The target is RelE from Synergistales, the mRNA-degrading endonuclease of a RelBE toxin-antitoxin system.

Target sequence: MSSWAVFLSPEVKKRLEKIPNPDRRRILTALDALSNGPSGDIKPLKGRSEWRLRIGGWRILLDVDEPDRKIRVSSIGSRGDVYK

The binder is a nanobody of 125 residues, numbered sequentially along its chain.

Starting sequence: QVQLVESGGGLVQTGGSLRLSCAASGRTALIGAMGWFRQAPGKEREFVSSIKWITGSTFYANSVKGRFTISRDNAKNTVYLQMNSLKAEDTAVYYCAADEIFYPGYSDESVYEYWGQGTQVTVSS

Modelled complex:
């Protein structure tokens, strides 16, 4: 079984707590699915090491460490804000 | 900050049953998984069972499969461990643990951030 560690920074956790349902539930469901490996509407960012996961109007930046099977959620935001 | 309070431990004869409960309170919005670990005297703490909060997916140590069932009550933020066909080797302090969001090592105790104080289960022959 390929299991991946998914880590959230304290800042990301605080952001998620303030996102109301149903959006919070959609995001949490997508993040849970990452424990089986990078999946979903995901693509690499040009010129950066991060990947972007899209969930409706939300964008999530991921640092994917494939050798160690670790995914760090580095940012959550709306379409334009997440890249700031 | 999540507080976990276990209950339901006690003394039971071999072949008997017990149901453990663990109620979570405080900042519970981001709980990703809850589970049970146990520690017998002189032994290291070992994984028993866990449940992913969002999906309801359940996981069990091989030594308890078919005898133990984990479940949750969403309204009460409570997880249960139904323990049937108990054996002497099930004697231990059972600890409830909770993880905030999406740690994949659901059997790895190091990823659980919050822990209860434990409840004693004693199985006599």
């Amino acid at each position: 079984m390929s299991s991946w560690a998914v880590f959230l920074s304290p800042e990301v956790k605080k952001r998620l707590e303030k996102i109301p349902n149903p959006d919070r539930r959609r995001i949490l469901t997508a993040l849970d699915a990452l424990s089986n490996g990078p999946s979903g509407d995901i693509k690499p960012l040009k010129g950066r090491s991060e990947w972007r996961l899209r969930i409706g109007g939300w964008r999530i930046l991921l640092d994917v460490d494939e050798p160690d099977r670790k995914i760090r959620v580095s940012s959550i935001g709306s379409r334009g804000d997440v890249y700031k | 900050q999540v507080q976990l309070v276990e209950s339901g431990g006690g003394l039971v004869q071999t072949g008997g049953s017990l149901r453990l409960s663990c109620a979570a309170s405080g900042r519970t919005a981001l709980i990703g998984a809850m589970g049970w670990f146990r520690q017998a005297p002189g032994k290291e703490r070992e994984f028993v069972s866990s449940i992913k909060w969002i999906t309801g997916s359940t996981f069990y140590a091989n030594s308890v499969k078919g005898r133990f069932t984990i479940s949750r009550d969403n309204a009460k933020n409570t997880v249960y461990l139904q323990m049937n066909s108990l054996k002497a080797e099930d004697t231990a302090v059972y600890y409830c643990a909770a993880d905030e969001i999406f740690y994949p090592g659901y059997s790895d105790e190091s990823v659980y951030e919050y822990w209860g104080q434990g409840t004693q289960v004693t199985v006599s022959s």

The site on the target comprises a loop (S3, W4), a strand (A5, V6, F7) and the helical residues K13, L16, E17, R24, R25, L28, T29, L31, D32, S35 and N36. All structures and effects on binding are computed, and none has been tested by experiment. Each variant is made from the working design, the best so far, and compared with it.

Is predicted binding enhanced by L30M/F102Y, in the binder's CDR1 and CDR3?

Result: No, diminished. Neither the starting design nor this variant settles into a reliable position on the target, so contacts cannot explain the difference.

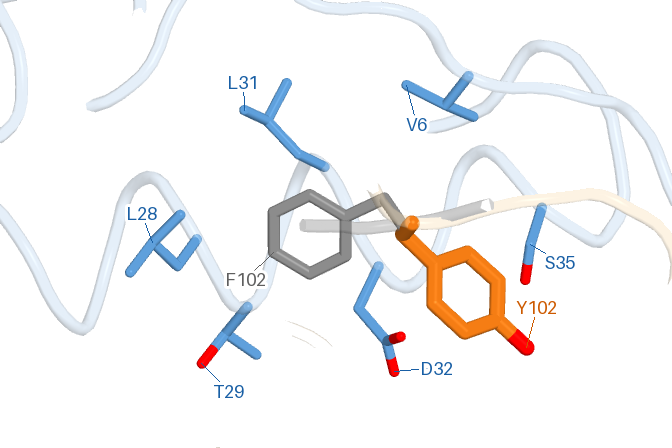
F102Y beside target V6, L28, L31 and D32, with the old side chain gray, the new one orange and target residues blue. Here and below, any dashes link polar atoms that lie close in one sampled model; the discussion ignores those that don't recur across predictions.

What happens to predicted affinity when I101F/Y106W is introduced into CDR3?

Result: It holds about steady. Both side chains grow larger, but the nanobody's placement remains uncertain. We keep the starting design.

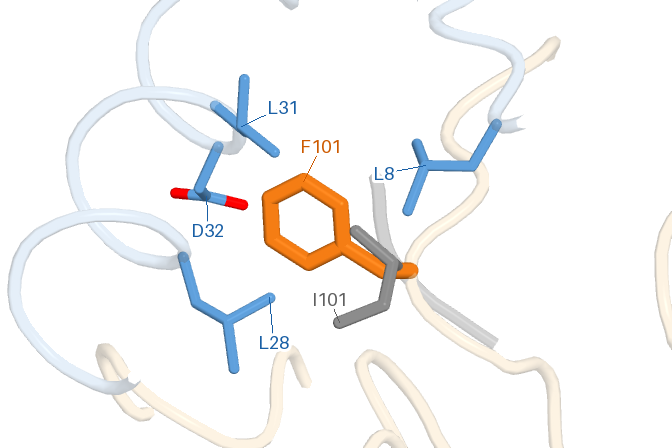
I101F with target L8, L28, L31 and D32.

How does G32A, in CDR1, fare in the predictions?

Result: Far better, and it becomes the working design. The nanobody now has a well-defined pose, yet its A32 makes no consistent contact with the target. Alanine allows fewer backbone conformations than glycine, so it may help by steadying the loop.

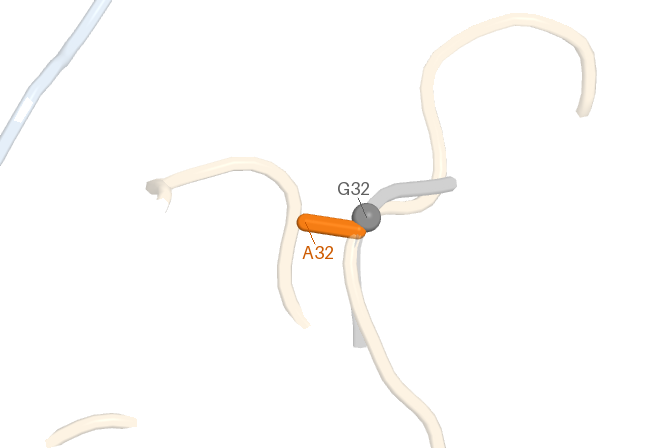
G32A, with no target residue near enough to be drawn.

Does I54E/F102L, in CDR2 and CDR3, leave predicted binding better or worse?

Result: Far worse. Binder I54 rests against target L28 and T29, while glutamate keeps only L28 and brings a charge beside that hydrophobic side chain. Binder F102 hydrogen-bonds backbone to backbone with target V6 and packs against V6, L28, L31 and D32. Leucine retains all this except L28. Either mutation could be responsible.

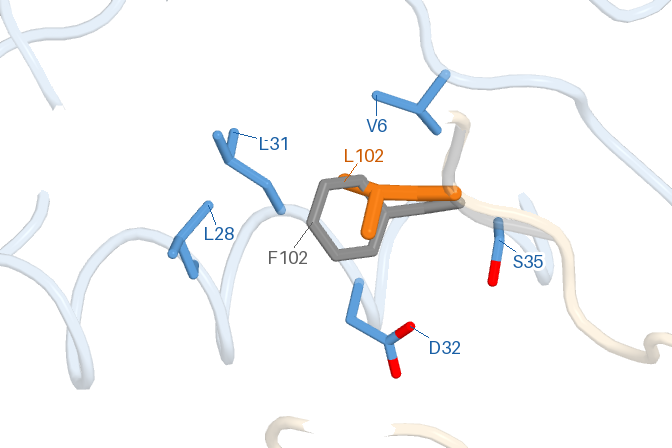
F102L among target V6, L28, L31, D32 and S35.

Is F102L alone predicted to disrupt association with the target?

Result: Yes, severely, so it needs no help from I54E. Again the backbone bond to target V6 survives and the contact with target L28 goes. Leucine's shape may fit poorly here, though the lost contact need not be the cause.

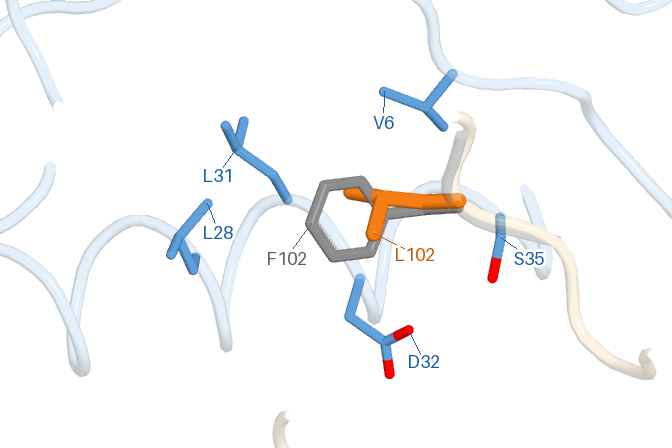
F102L with target V6, L28, L31, D32 and S35.

Does A29F/S57R, in CDR1 and CDR2, enhance predicted binding?

Result: No, it diminishes it. Binder A29 only grazes target R24 and L28, whereas phenylalanine lies against L16, E17 and R24. Binder position 57 makes no lasting contact either way. Binder I54, F102 and Y103 gain packing, but L30 loses target L16 and E17, and K52 loses its salt bridge to target D32. The ring may be displacing its neighbor and shifting the interface.

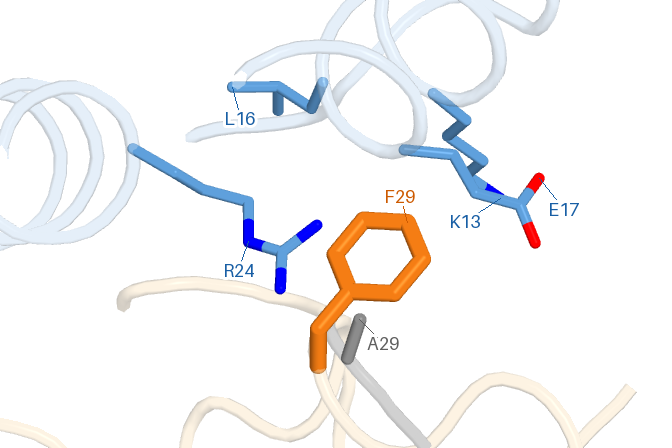
A29F near target K13, L16, E17 and R24.

What becomes of predicted affinity with A29V/Y103D, in CDR1 and CDR3?

Result: It falls sharply. The valine gains packing against target E17 and R24. But where binder Y103 lies against target A5, the short, charged aspartate hardly reaches it, and binder I101 loses A5 too. Poorer coverage of the target strand is a plausible cause, though the mutations are not separated.

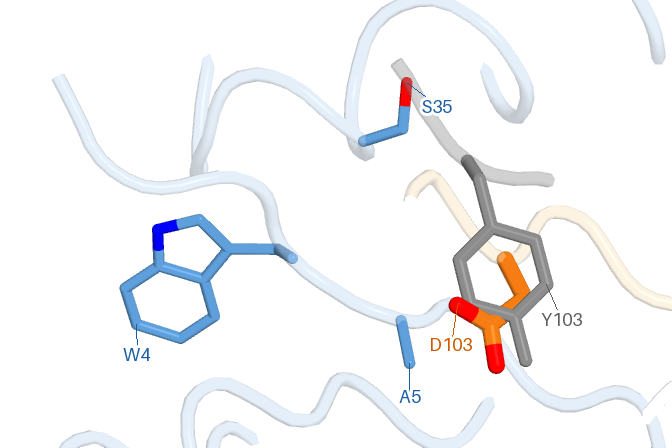
Y103D beside target W4, A5 and S35.

How does R27K/Y103F, in CDR1 and CDR3, compare with the working design?

Result: It is predicted to fare worse. Binder R27, though close to the like-charged target K13, packs against target E17 and forms a salt bridge with it. Lysine keeps the charge but only brushes E17. Phenylalanine, lacking tyrosine's hydroxyl, still meets target A5, while binder I101 loses that contact. Even conservative substitutions can carry a cost.

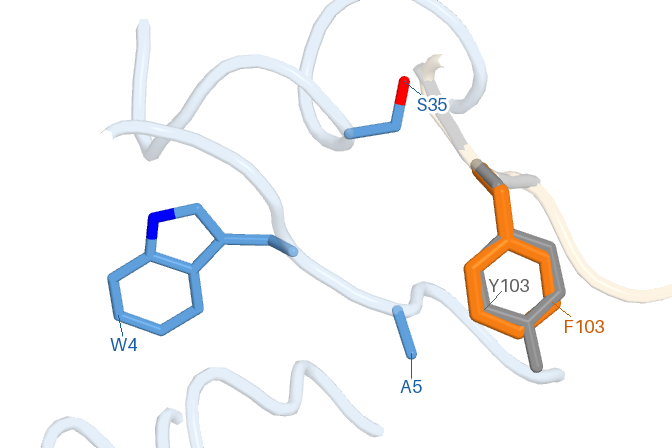
Y103F beside target W4, A5 and S35.

Is predicted binding better or worse with A29K/D99A, in CDR1 and CDR3?

Result: Better, and both mutations join the working design. Binder K29 packs against target R24, which alanine only skimmed, despite their like charges. Binder position 99 has no stable target contact before or after, while Y103 gains target S3 and W4. Lysine's long hydrocarbon stem may supply useful packing, or removing the aspartate may let CDR3 settle differently.

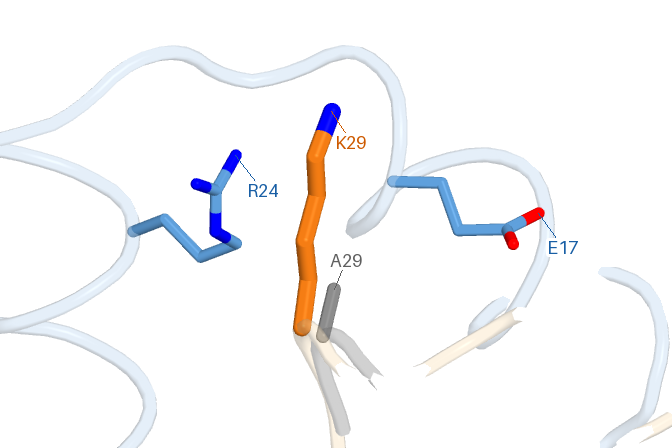
A29K near target E17 and R24.

Does F102I/V111Q, both in CDR3, disrupt the modeled association?

Result: No, association is promoted, and both mutations are carried forward. Binder I102 keeps the backbone bond to target V6 and the packing on V6, L31 and D32, but gives up the ring's contacts with L8 and L28. Binder Y103 loses target S3 and W4, and position 111 makes no steady contact as either residue. The contacts do not explain the gain.

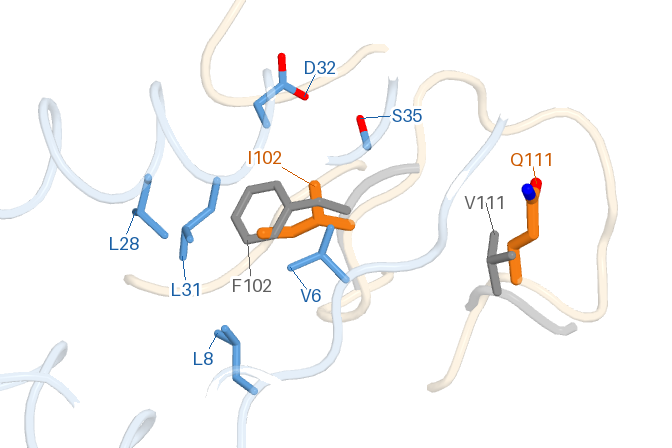
F102I and V111Q, with target V6, L8, L28, L31, D32 and S35.

Is predicted binding enhanced by the reversal I102F?

Result: No, essentially unaltered, so I102 stays. The ring recovers target L28 to no clear benefit, which suggests that the previous gain owes more to V111Q. Isoleucine also touches the same target residues as the unfavorable leucine did, so losing L28 cannot by itself explain F102L. Side-chain shape may matter, as may the intervening mutations.

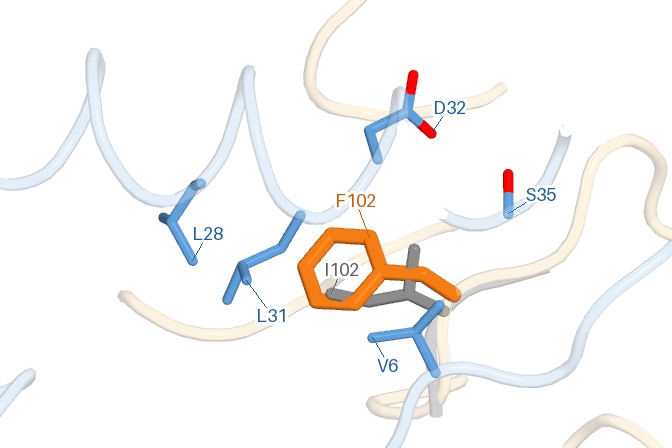
I102F among target V6, L28, L31, D32 and S35.

What happens to predicted affinity when CDR3 receives I101L/Y103W?

Result: It drops steeply. Binder position 101 still packs against target F7, and 103 against A5. In CDR1, R27 trades packing on target E17 for a salt bridge, and L30 gains target L28. Nothing here clearly accounts for the drop, though the altered shapes flanking position 102 may sit less well along the target strand.

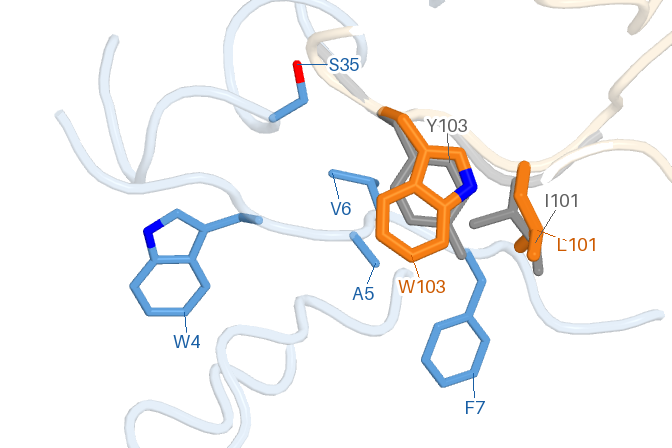
I101L and Y103W with target W4, A5, V6, F7 and S35.

How does L30I/Y103N, in CDR1 and CDR3, fare in the model?

Result: Worse. Binder L30 lies against target K13, L16 and E17, and isoleucine loses the hydrophobic L16. Asparagine replaces tyrosine's packing on target A5 with glancing touches of W4, A5, D32 and S35. Binder K29 gains a hydrogen bond to target E17 involving the backbone, while R27 loses its packing there. Looser packing in either loop could be the cause.

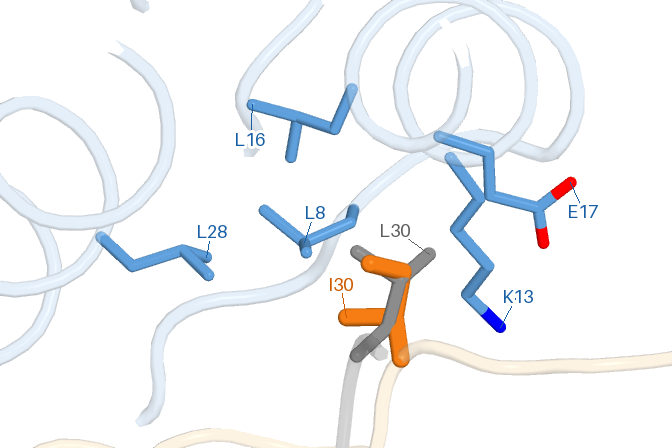
L30I near target L8, K13, L16, E17 and L28.

Does I54Q/I102A, in CDR2 and CDR3, leave predicted binding better or worse?

Result: Far worse, and the nanobody no longer has a dependable pose. Binder I54 had covered target L28 and T29, and I102 had covered V6, L31 and D32. Making one polar and the other small probably removes too much hydrophobic surface, though their shares are unknown.

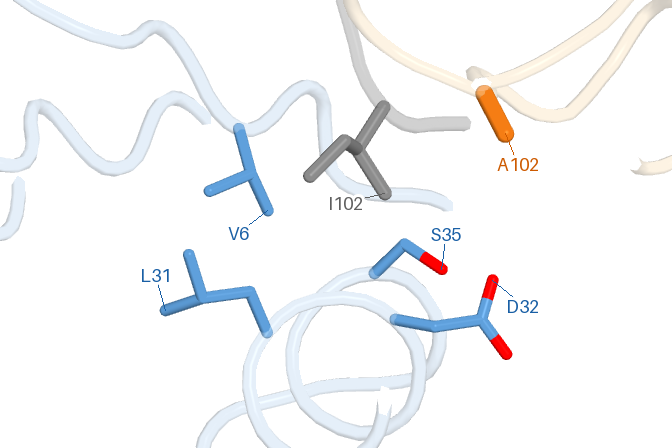
I102A laid onto the earlier design's pose, with target V6, L31, D32 and S35.

Is T55D/I101F, in CDR2 and CDR3, predicted to disrupt association?

Result: Yes, badly. Binder T55 just reaches target D32, and aspartate puts a negative charge beside that acid. Phenylalanine keeps the contact with target F7. Elsewhere, binder R27 exchanges packing for a salt bridge with target E17, L30 gains target L28, and I54 gains target R25. Repulsion is a likely contributor, but I101F is not cleared, since its earlier neutral showing came in a pair and without a reliable pose.

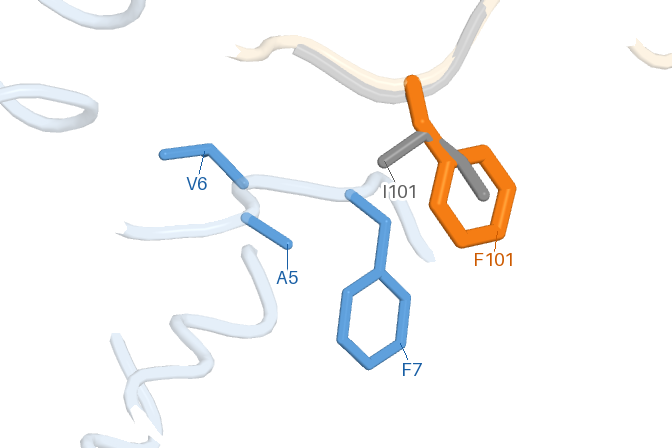
I101F beside target A5, V6 and F7.

Does R27I/L30V, both in CDR1, enhance predicted binding?

Result: No, it is essentially unaltered, and the working design stands. Binder I27 gives up arginine's contact with target E17 but also escapes the like charge of K13. Binder V30 keeps target K13 and L16, swapping E17 for L8. Binder T28 now packs against target E17, and E100 against K13, so these gains may offset the losses.

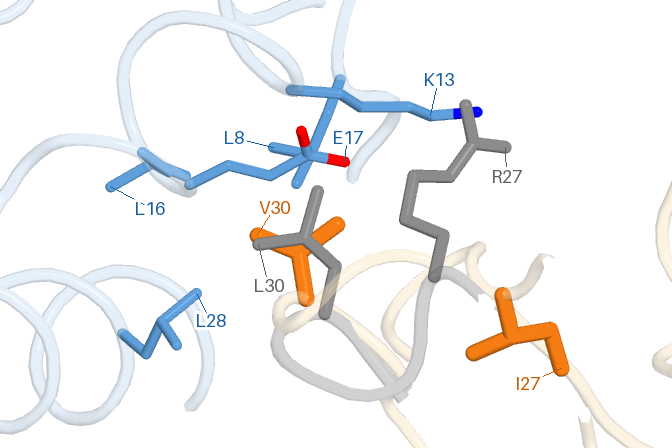
R27I and L30V with target L8, K13, L16, E17 and L28.

What happens to predicted affinity with R27K/P104F, in CDR1 and CDR3?

Result: It falls. Lysine again makes only slight contact with target E17. Binder P104 sits against target S3 and S35, whereas phenylalanine meets S35 and N36, and binder L30 gains target L28. Losing proline's rigidity may loosen CDR3, but R27K has now appeared in two unfavorable pairs and may contribute.

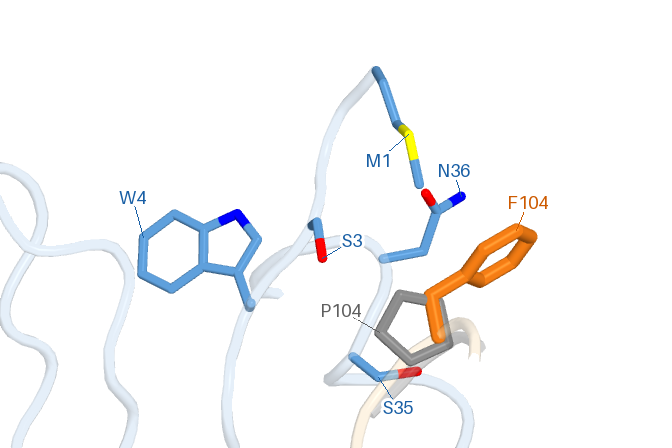
P104F near target M1, S3, W4, S35 and N36.

How does K52L/I54T, both in CDR2, fare in the predictions?

Result: Far worse, with no trustworthy pose. Leucine cannot form the salt bridge that binder K52 makes with target D32, and threonine offers less hydrophobic surface than I54 for target L28 and T29. Either loss, or both, may unseat the loop.

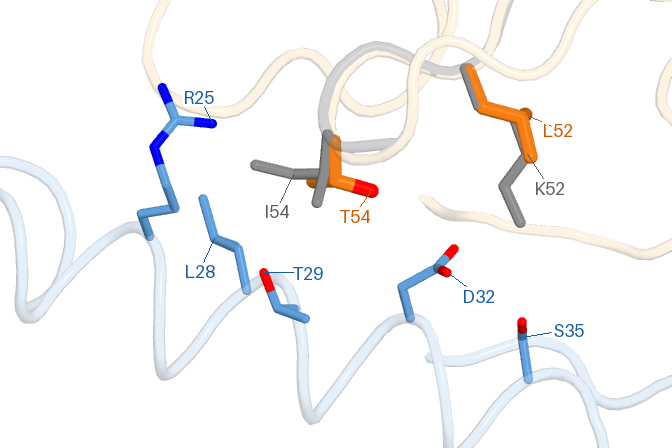
K52L and I54T laid onto the earlier design's pose, with target R25, L28, T29, D32 and S35.

The best design overall carries A29K/G32A/D99A/F102I/V111Q. It is predicted to bind far better than the start, and its interface is modeled with confidence.

Final sequence: QVQLVESGGGLVQTGGSLRLSCAASGRTKLIAAMGWFRQAPGKEREFVSSIKWITGSTFYANSVKGRFTISRDNAKNTVYLQMNSLKAEDTAVYYCAAAEIIYPGYSDESQYEYWGQGTQVTVSS

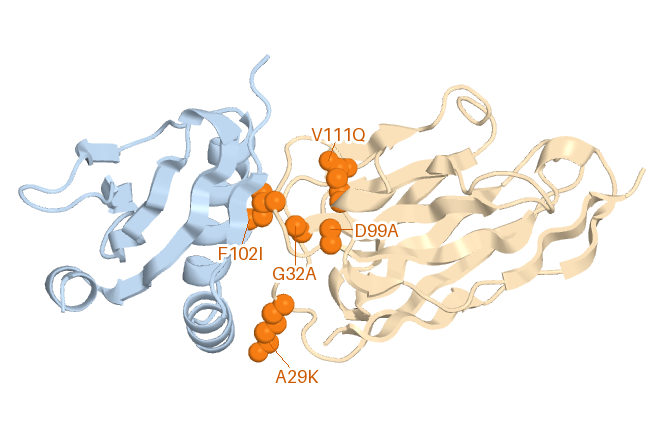
The final complex, with the target pale blue, the binder pale orange and side chains that differ from the start as orange spheres.

So what does this target want? The predictions favor a CDR3 lying along its strand. Binder position 102 bonds to the backbone of target V6 and packs against V6, L31 and D32, with isoleucine or phenylalanine preferred to leucine. Around it, the favored design keeps I101 on target F7, Y103 on A5, and P104 on S3 and S35.

On the helices, the predictions favor a hydrophobic binder residue at 54 against target L28 and T29, and one at 30 that reaches L16. Binder K52 and E100 supply opposite charges for target D32 and K13. Binder K29 is accepted beside target R24, and R27 can be given up, at least alongside L30V. Residues without steady target contact matter too: alanine at binder position 32 is strongly favored over glycine, and glutamine at 111 probably helps.

The predictions argue against leucine at binder position 102. More tentatively, because these changes come only in pairs, they disfavor polar residues at 54, an acid at 55 near target D32, lysine at 27, alanine at 102, and replacing K52, Y103 or P104.